# Reading an antibody interface with a Streptomyces DUF1272 protein

The target is a small, cysteine-rich DUF1272 domain-containing protein from Streptomyces, and the sequence used here may be just one domain of it.

Target sequence: MPLEMRDRCERCGGPLLIQTSSARICSYECTFCVSCSDAMQDTCPHCGGELVTRPRRAPSATVEPTISHPDR

Starting antibody Fv: VH: EVKLVESGGGLVQPGGSLRLSCATSGFTFDDYKMAWVRQPPGKALEWLAFIMSKDDGDTTDYSASVKGRFTISRDNSQSILYLQMNTLRAEDSATYYCARLSGEYMALEYWGQGTLVTVSA VL: QVLMTQTPLSLPVSLGDQASISCRSSQSSGLYYGHLEVEWYLQKPGQSPKLLIYKNSNRASGVPDRFSGSGSGTDFTLKISRVEAEDLGVYYCFQHSYSPHTFGGGTKLEIK

The site centres on a loop from R8 to P15, where charged side chains sit among cysteines and glycines, and extends to C33 and the helix beginning at V34. Antibody residues carry H: for the heavy chain or L: for the light chain, while target residues have no prefix. Numbering is sequential along each chain rather than following an antibody scheme.

All structures and outcomes here are computed by a structural model, and none has been verified by measurement. Each round mutates the running best and is compared with it.

## Round 1: H:D56->Y/H:E104->M

This pair is predicted to impair binding severely. Before mutation, H:D56 in CDR-H2 lies against C33, and H:E104 in CDR-H3 grazes R11 and A39. Both acids give way to uncharged, more hydrophobic side chains. The variant cannot be placed reliably on the target, and the two effects cannot be separated.

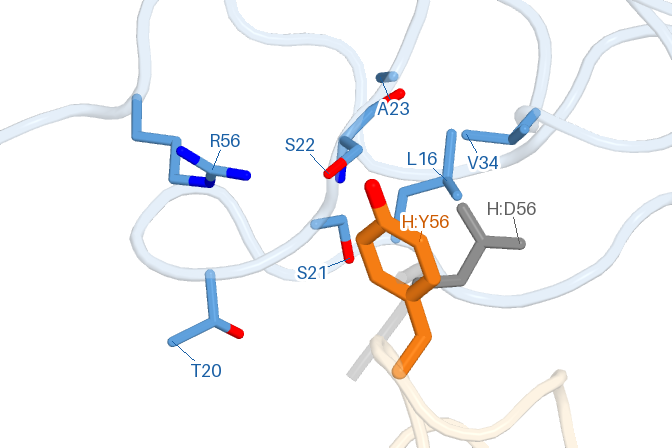
H:D56->Y near S21, S22 and V34, overlaid on the earlier pose, with the old side chain gray, the new one orange and target residues blue. Throughout, dashed lines are the polar contacts of just the one model drawn; some don't hold up in repeat predictions, and the text doesn't count them.

## Round 2: H:M106->F

With H:M106->F, predicted binding is reduced. The methionine, in CDR-H3, rests against C36. Phenylalanine is also hydrophobic but is broader and stiffer, so it may adapt less well to this surface. The model finds no dependable pose in which to check that idea.

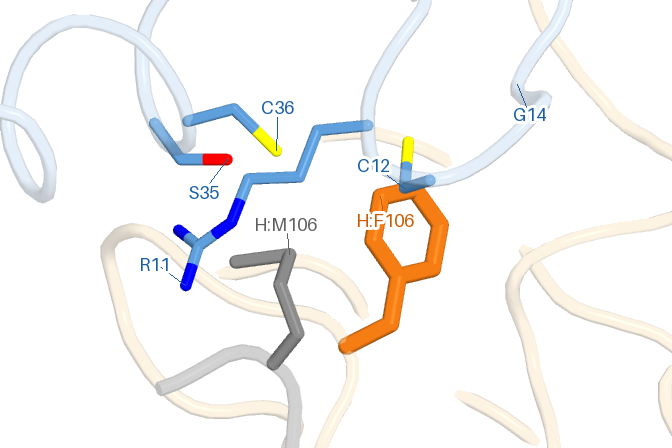
H:M106->F near R11, C12 and C36, overlaid on the earlier pose.

## Round 3: H:F50->I/L:L31->R

Together these mutations are predicted to weaken binding. H:F50 in CDR-H2 covers G14 and P15, and L:L31 in CDR-L1 leans on R8 and E10. Isoleucine lacks a flat ring to lay over glycine and proline, while arginine could attract E10 but repel R8. The pose is uncertain, and either mutation may be responsible.

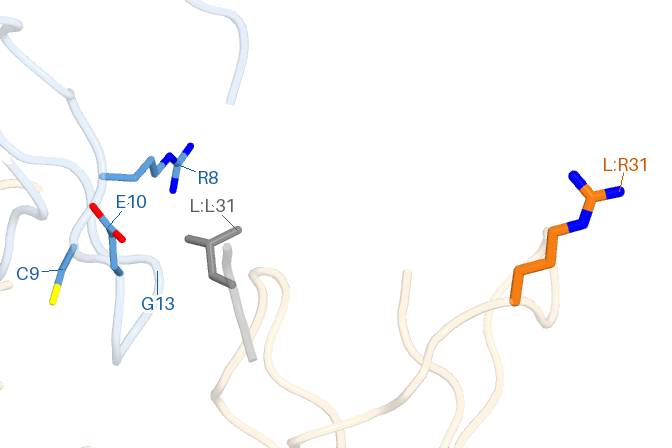
L:L31->R near R8, E10 and G13, overlaid on the earlier pose.

## Round 4: H:M52->V

H:M52->V is predicted to destabilize the complex greatly. This CDR-H2 methionine touches C12, G14 and C33, spanning two stretches of the target chain. Short, branched valine probably cannot reach across that patch, although the variant gives no trustworthy pose.

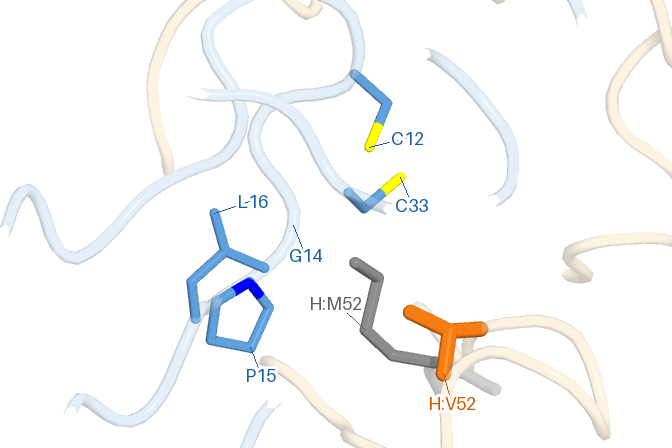
H:M52->V with C12, G14, P15 and C33.

## Round 5: H:D56->N

The H:D56->N variant is predicted to bind far more weakly. Asparagine keeps roughly the shape of aspartate but loses its charge and trades a hydrogen-bond acceptor for a donor. The old contact with C33 does not explain so large an effect, and the new pose is unresolved. Still, this single mutation suggests that the carboxylate itself matters.

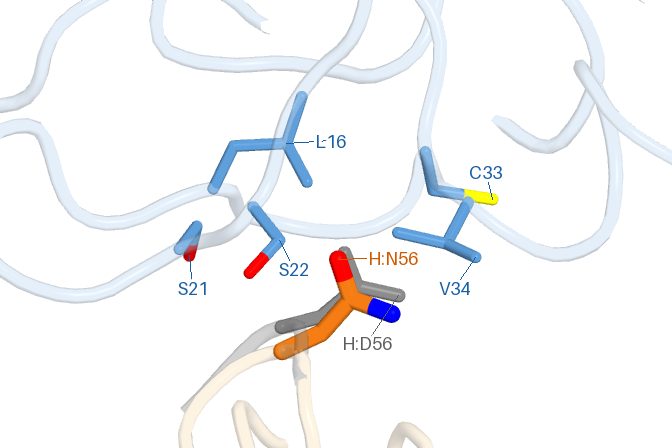
H:D56->N near S22, C33 and V34, overlaid on the earlier pose.

## Round 6: L:Y32->S/L:H101->W

Predicted binding is reduced with this pair. L:Y32 in CDR-L1 lies against E10, and L:H101 in CDR-L3 hydrogen-bonds to the C12 backbone. Serine gives up an aromatic surface, while tryptophan adds bulk where histidine meets the main chain. Either could be costly, and no reliable pose emerges.

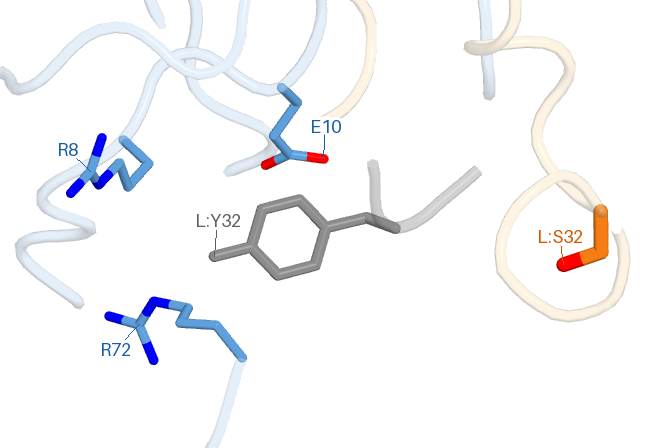
L:Y32->S near R8 and E10, overlaid on the earlier pose.

## Round 7: L:L31->F/L:Y32->Q

These neighbouring mutations are predicted to weaken binding sharply. They rework the CDR-L1 surface facing R8 and E10, adding a ring at one position and removing it from the next. The model cannot settle on a pose. As in round 6, replacing L:Y32 accompanies a loss, but it is not tested alone.

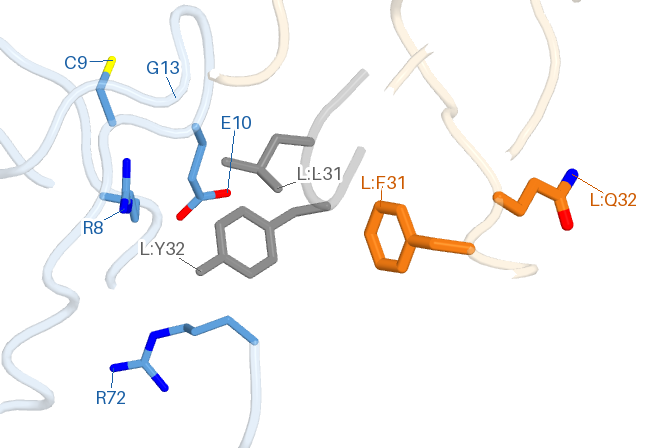
L:L31->F/L:Y32->Q near R8, E10 and G13, overlaid on the earlier pose.

## Round 8: L:L31->Y

L:L31->Y is predicted to improve binding. Leucine touches R8 and E10, whereas tyrosine keeps R8 and reaches G13 instead. Its flat ring plausibly suits both the long arginine side chain and the exposed backbone of a glycine. Phenylalanine may offer something similar, but round 7 also changed its neighbour. This variant becomes the running best.

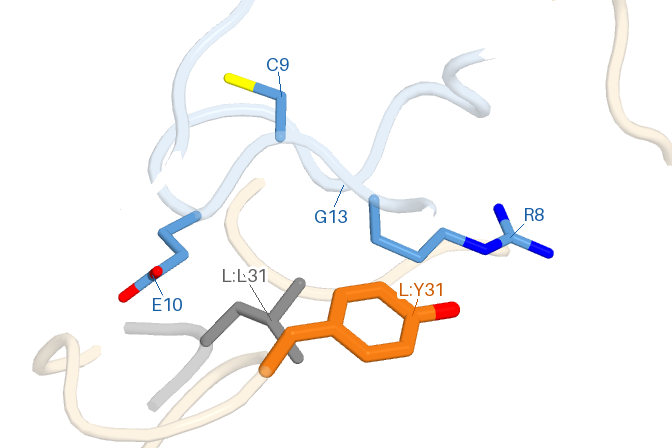
L:L31->Y with R8, E10 and G13.

## Round 9: H:D55->K/L:E37->R

This double charge reversal is predicted to impair binding greatly. H:D55 in CDR-H2 only brushes S22 and V34, but L:E37 in CDR-L1 forms a salt bridge with R11. An arginine there would face another positive charge. Repulsion is a plausible cause, though the pose is uncertain and the lysine may contribute.

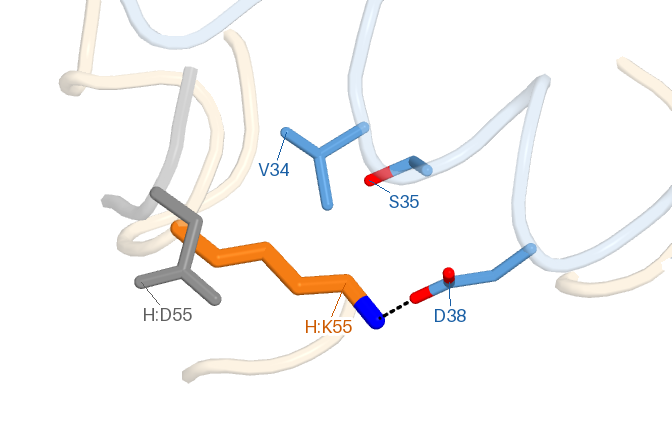
H:D55->K with V34, S35 and D38.

## Round 10: H:K33->W/H:D56->L

The variant is predicted to bind much more weakly. H:K33 in CDR-H1 contacts C12 and hydrogen-bonds to S35. In the running best, H:D56 touches C33 and hydrogen-bonds to S35 and the V34 backbone. Leucine cannot make such bonds, and tryptophan is a bulky substitute for lysine. No dependable pose results, but the loss agrees with round 5.

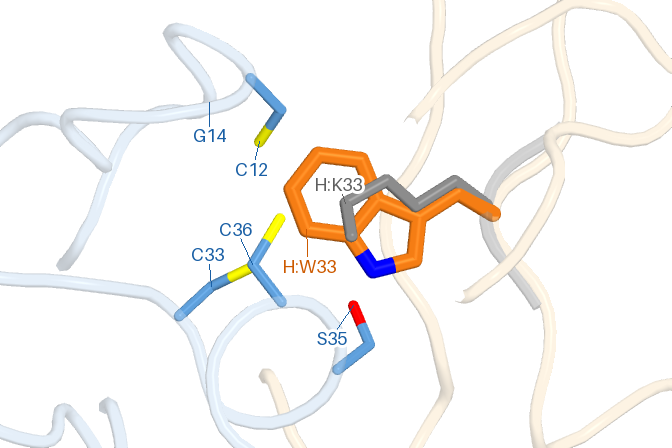
H:K33->W near C12, C33 and S35, overlaid on the earlier pose.

## Round 11: H:G57->E/H:L101->Y

This pair is predicted to strengthen binding greatly. Neither original residue has a steady target contact. In CDR-H2, H:E57 now lies against T20 and hydrogen-bonds to T20 and S21, whose hydroxyls suit a carboxylate. H:Y101 in CDR-H3 still makes no lasting contact.

Elsewhere, H:D56 gains a bond to the S35 backbone, while R11 loses both its salt bridge with L:E37 and its unfavorable proximity to L:K55. The glutamate offers the more visible explanation, but neither mutation is tested alone. Both are carried forward.

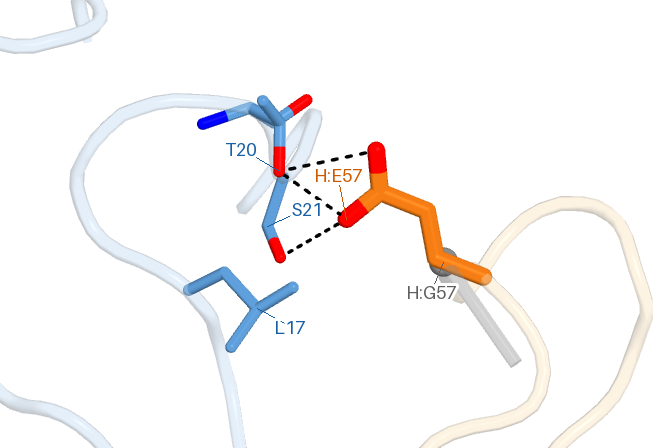
H:G57->E with L17, T20 and S21.

## Round 12: H:M106->F

On the new running best, H:M106->F is predicted to destabilize the complex. Methionine now touches C12, whereas the ring meets R11, C36 and A39. The L:E37 salt bridge with R11 returns, but L:K55 again sits near that arginine, and H:E57 loses its bond to S21. The ring may gain local contact at the expense of the fit elsewhere.

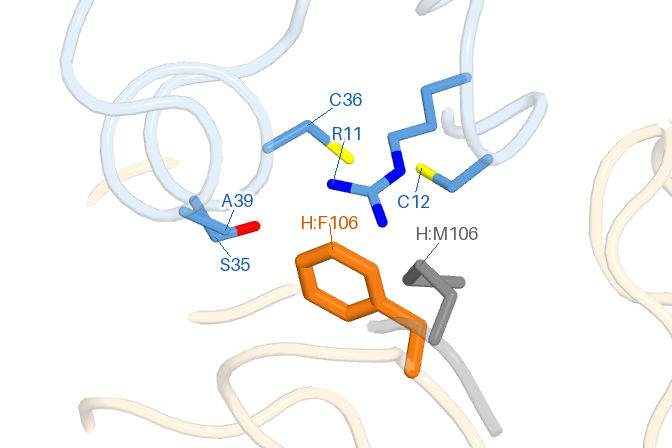
H:M106->F with R11, C12, C36 and A39.

## Round 13: H:S53->D/L:H96->L

These mutations are predicted to impair binding. In CDR-H2, H:D53 hydrogen-bonds to S35, which serine only grazes. In CDR-L3, L:H96 skims R11, C12 and G13, and leucine keeps only faint contact with the first two. R11 again pairs with L:E37 and approaches L:K55, while the H:E57 bond to S21 disappears. A new hydrogen bond evidently need not outweigh other changes.

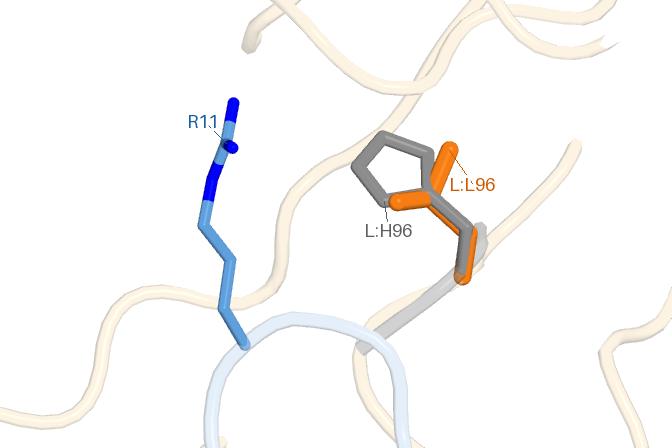
L:H96->L beside R11.

## Round 14: H:G103->P/L:H96->T

With this pair, predicted binding is improved. H:G103 in CDR-H3 hardly reaches A39, whereas proline rests on S35 and its backbone hydrogen-bonds to R11. Proline may also hold the loop in a useful shape. L:T96 stays in slight contact with C12 and G13.

The pose shifts: H:S53 bonds to S35, and H:E57 meets S21 and bonds to the S22 backbone. H:K33 gives up its side-chain contacts with C12 and S35, and H:F50 leaves G14. Credit cannot be divided between the mutations, and both enter the running best.

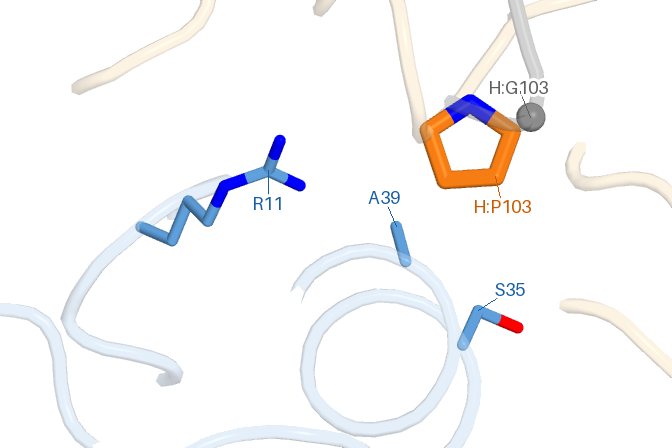
H:G103->P with R11, S35 and A39.

## Round 15: H:M106->F

In the shifted pose, H:M106->F is predicted to weaken binding. Methionine contacts R11, and phenylalanine adds C36, A39 and M40. The L:E37 salt bridge reappears, but H:E57 moves from S21 to T20 and loses its hydrogen bonds to S22. As in round 12, broader contact around the ring coincides with a poorer hold by CDR-H2.

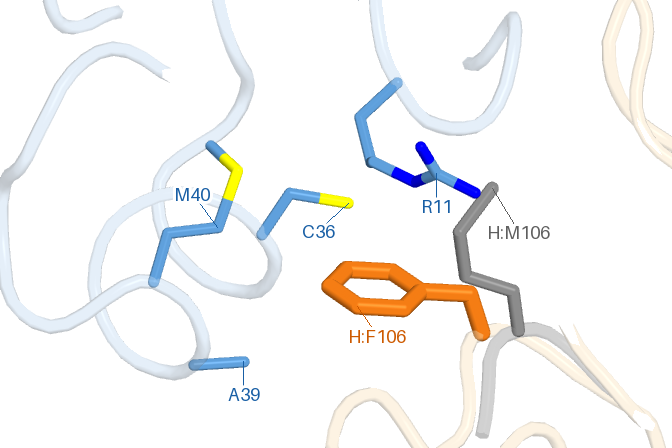
H:M106->F with R11, C36, A39 and M40.

## Round 16: H:D55->S

H:D55->S leaves predicted binding essentially unchanged. The aspartate lies against V34, close to the similarly charged D38. Serine keeps the V34 contact and removes that charge pairing, and H:E57 picks up T20. The repulsion may simply be weak at this spot. The running best keeps its aspartate.

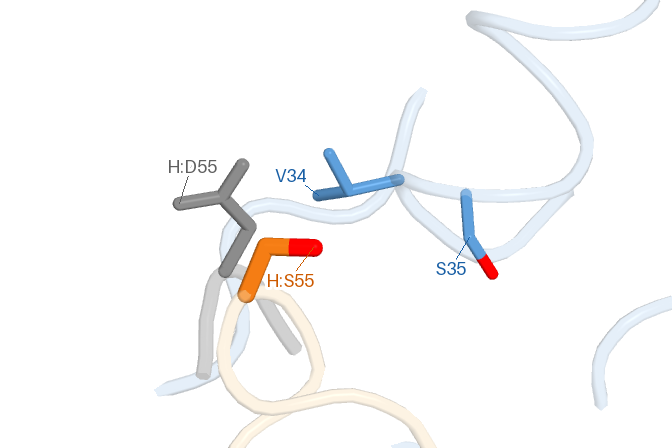
H:D55->S with V34 and S35.

## Round 17: H:D55->A/H:M106->F

This combination is predicted to bind more weakly. Alanine retains the V34 contact without a charge near D38, and phenylalanine extends from R11 to C36 and A39. Once more the L:E37 salt bridge returns as H:E57 trades S21 and its S22 bonds for T20. The resemblance to round 15 points to phenylalanine as the likely cause.

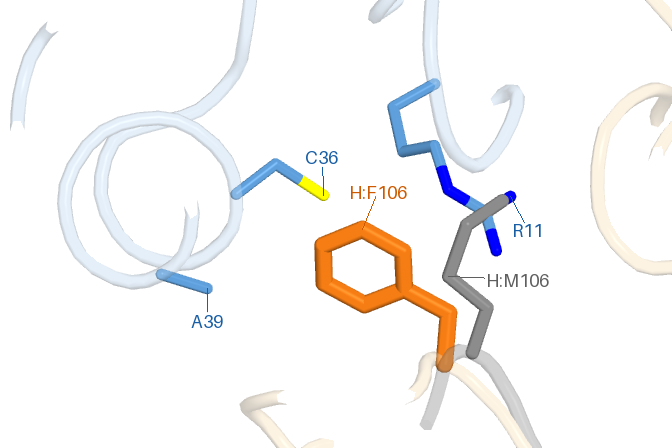
H:M106->F with R11, C36 and A39.

## The resulting design

The best design overall comes from round 14 and carries H:G57->E/H:L101->Y/H:G103->P/L:L31->Y/L:H96->T. It is predicted to bind far more tightly than the starting antibody, and its interface is modelled with confidence.

Final sequence: VH: EVKLVESGGGLVQPGGSLRLSCATSGFTFDDYKMAWVRQPPGKALEWLAFIMSKDDEDTTDYSASVKGRFTISRDNSQSILYLQMNTLRAEDSATYYCARYSPEYMALEYWGQGTLVTVSA VL: QVLMTQTPLSLPVSLGDQASISCRSSQSSGYYYGHLEVEWYLQKPGQSPKLLIYKNSNRASGVPDRFSGSGSGTDFTLKISRVEAEDLGVYYCFQTSYSPHTFGGGTKLEIK

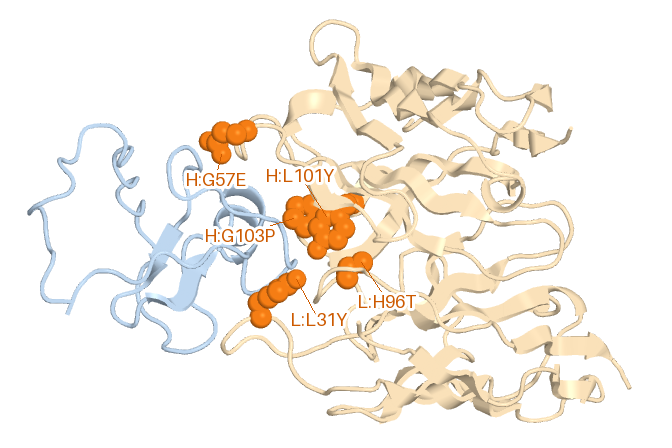
The whole final complex, with the target pale blue, the antibody pale orange and side chains that differ from the start as orange spheres.

## What this target wants from a binder

The predictions favor a CDR-H2 that combines flexible hydrophobic contact with well-placed hydrogen-bond acceptors. Long H:M52 spans G14 and C33, the H:D56 carboxylate bonds to S35 and the backbone at the start of the helix, and H:E57 reaches S21 and S22. Nearby, H:S53 bonds to S35, H:T59 to the P15 backbone, and framework H:D61 pairs with R8. H:D55 is more permissive and accepts serine.

Along the charged loop, the predictions favor tyrosines: L:Y31 over R8 and G13, and L:Y32 against R6, R8 and E10, with hydrogen bonds to D7. H:K33 bonds to the C12 backbone. In CDR-H3, flexible H:M106 meets R11, H:P103 links R11 and S35, and H:Y101 now touches C12, although the last two each arrive with a partner mutation.

The modelled results argue against shortening H:M52, neutralizing H:D56 or putting phenylalanine at H:M106. More tentatively, they discourage replacing L:Y32 or adding positive charge beside R11. Extra contacts alone are a poor guide: the variants that restore the L:E37 salt bridge also lose hydrogen bonding from H:E57, and all are predicted to bind more weakly.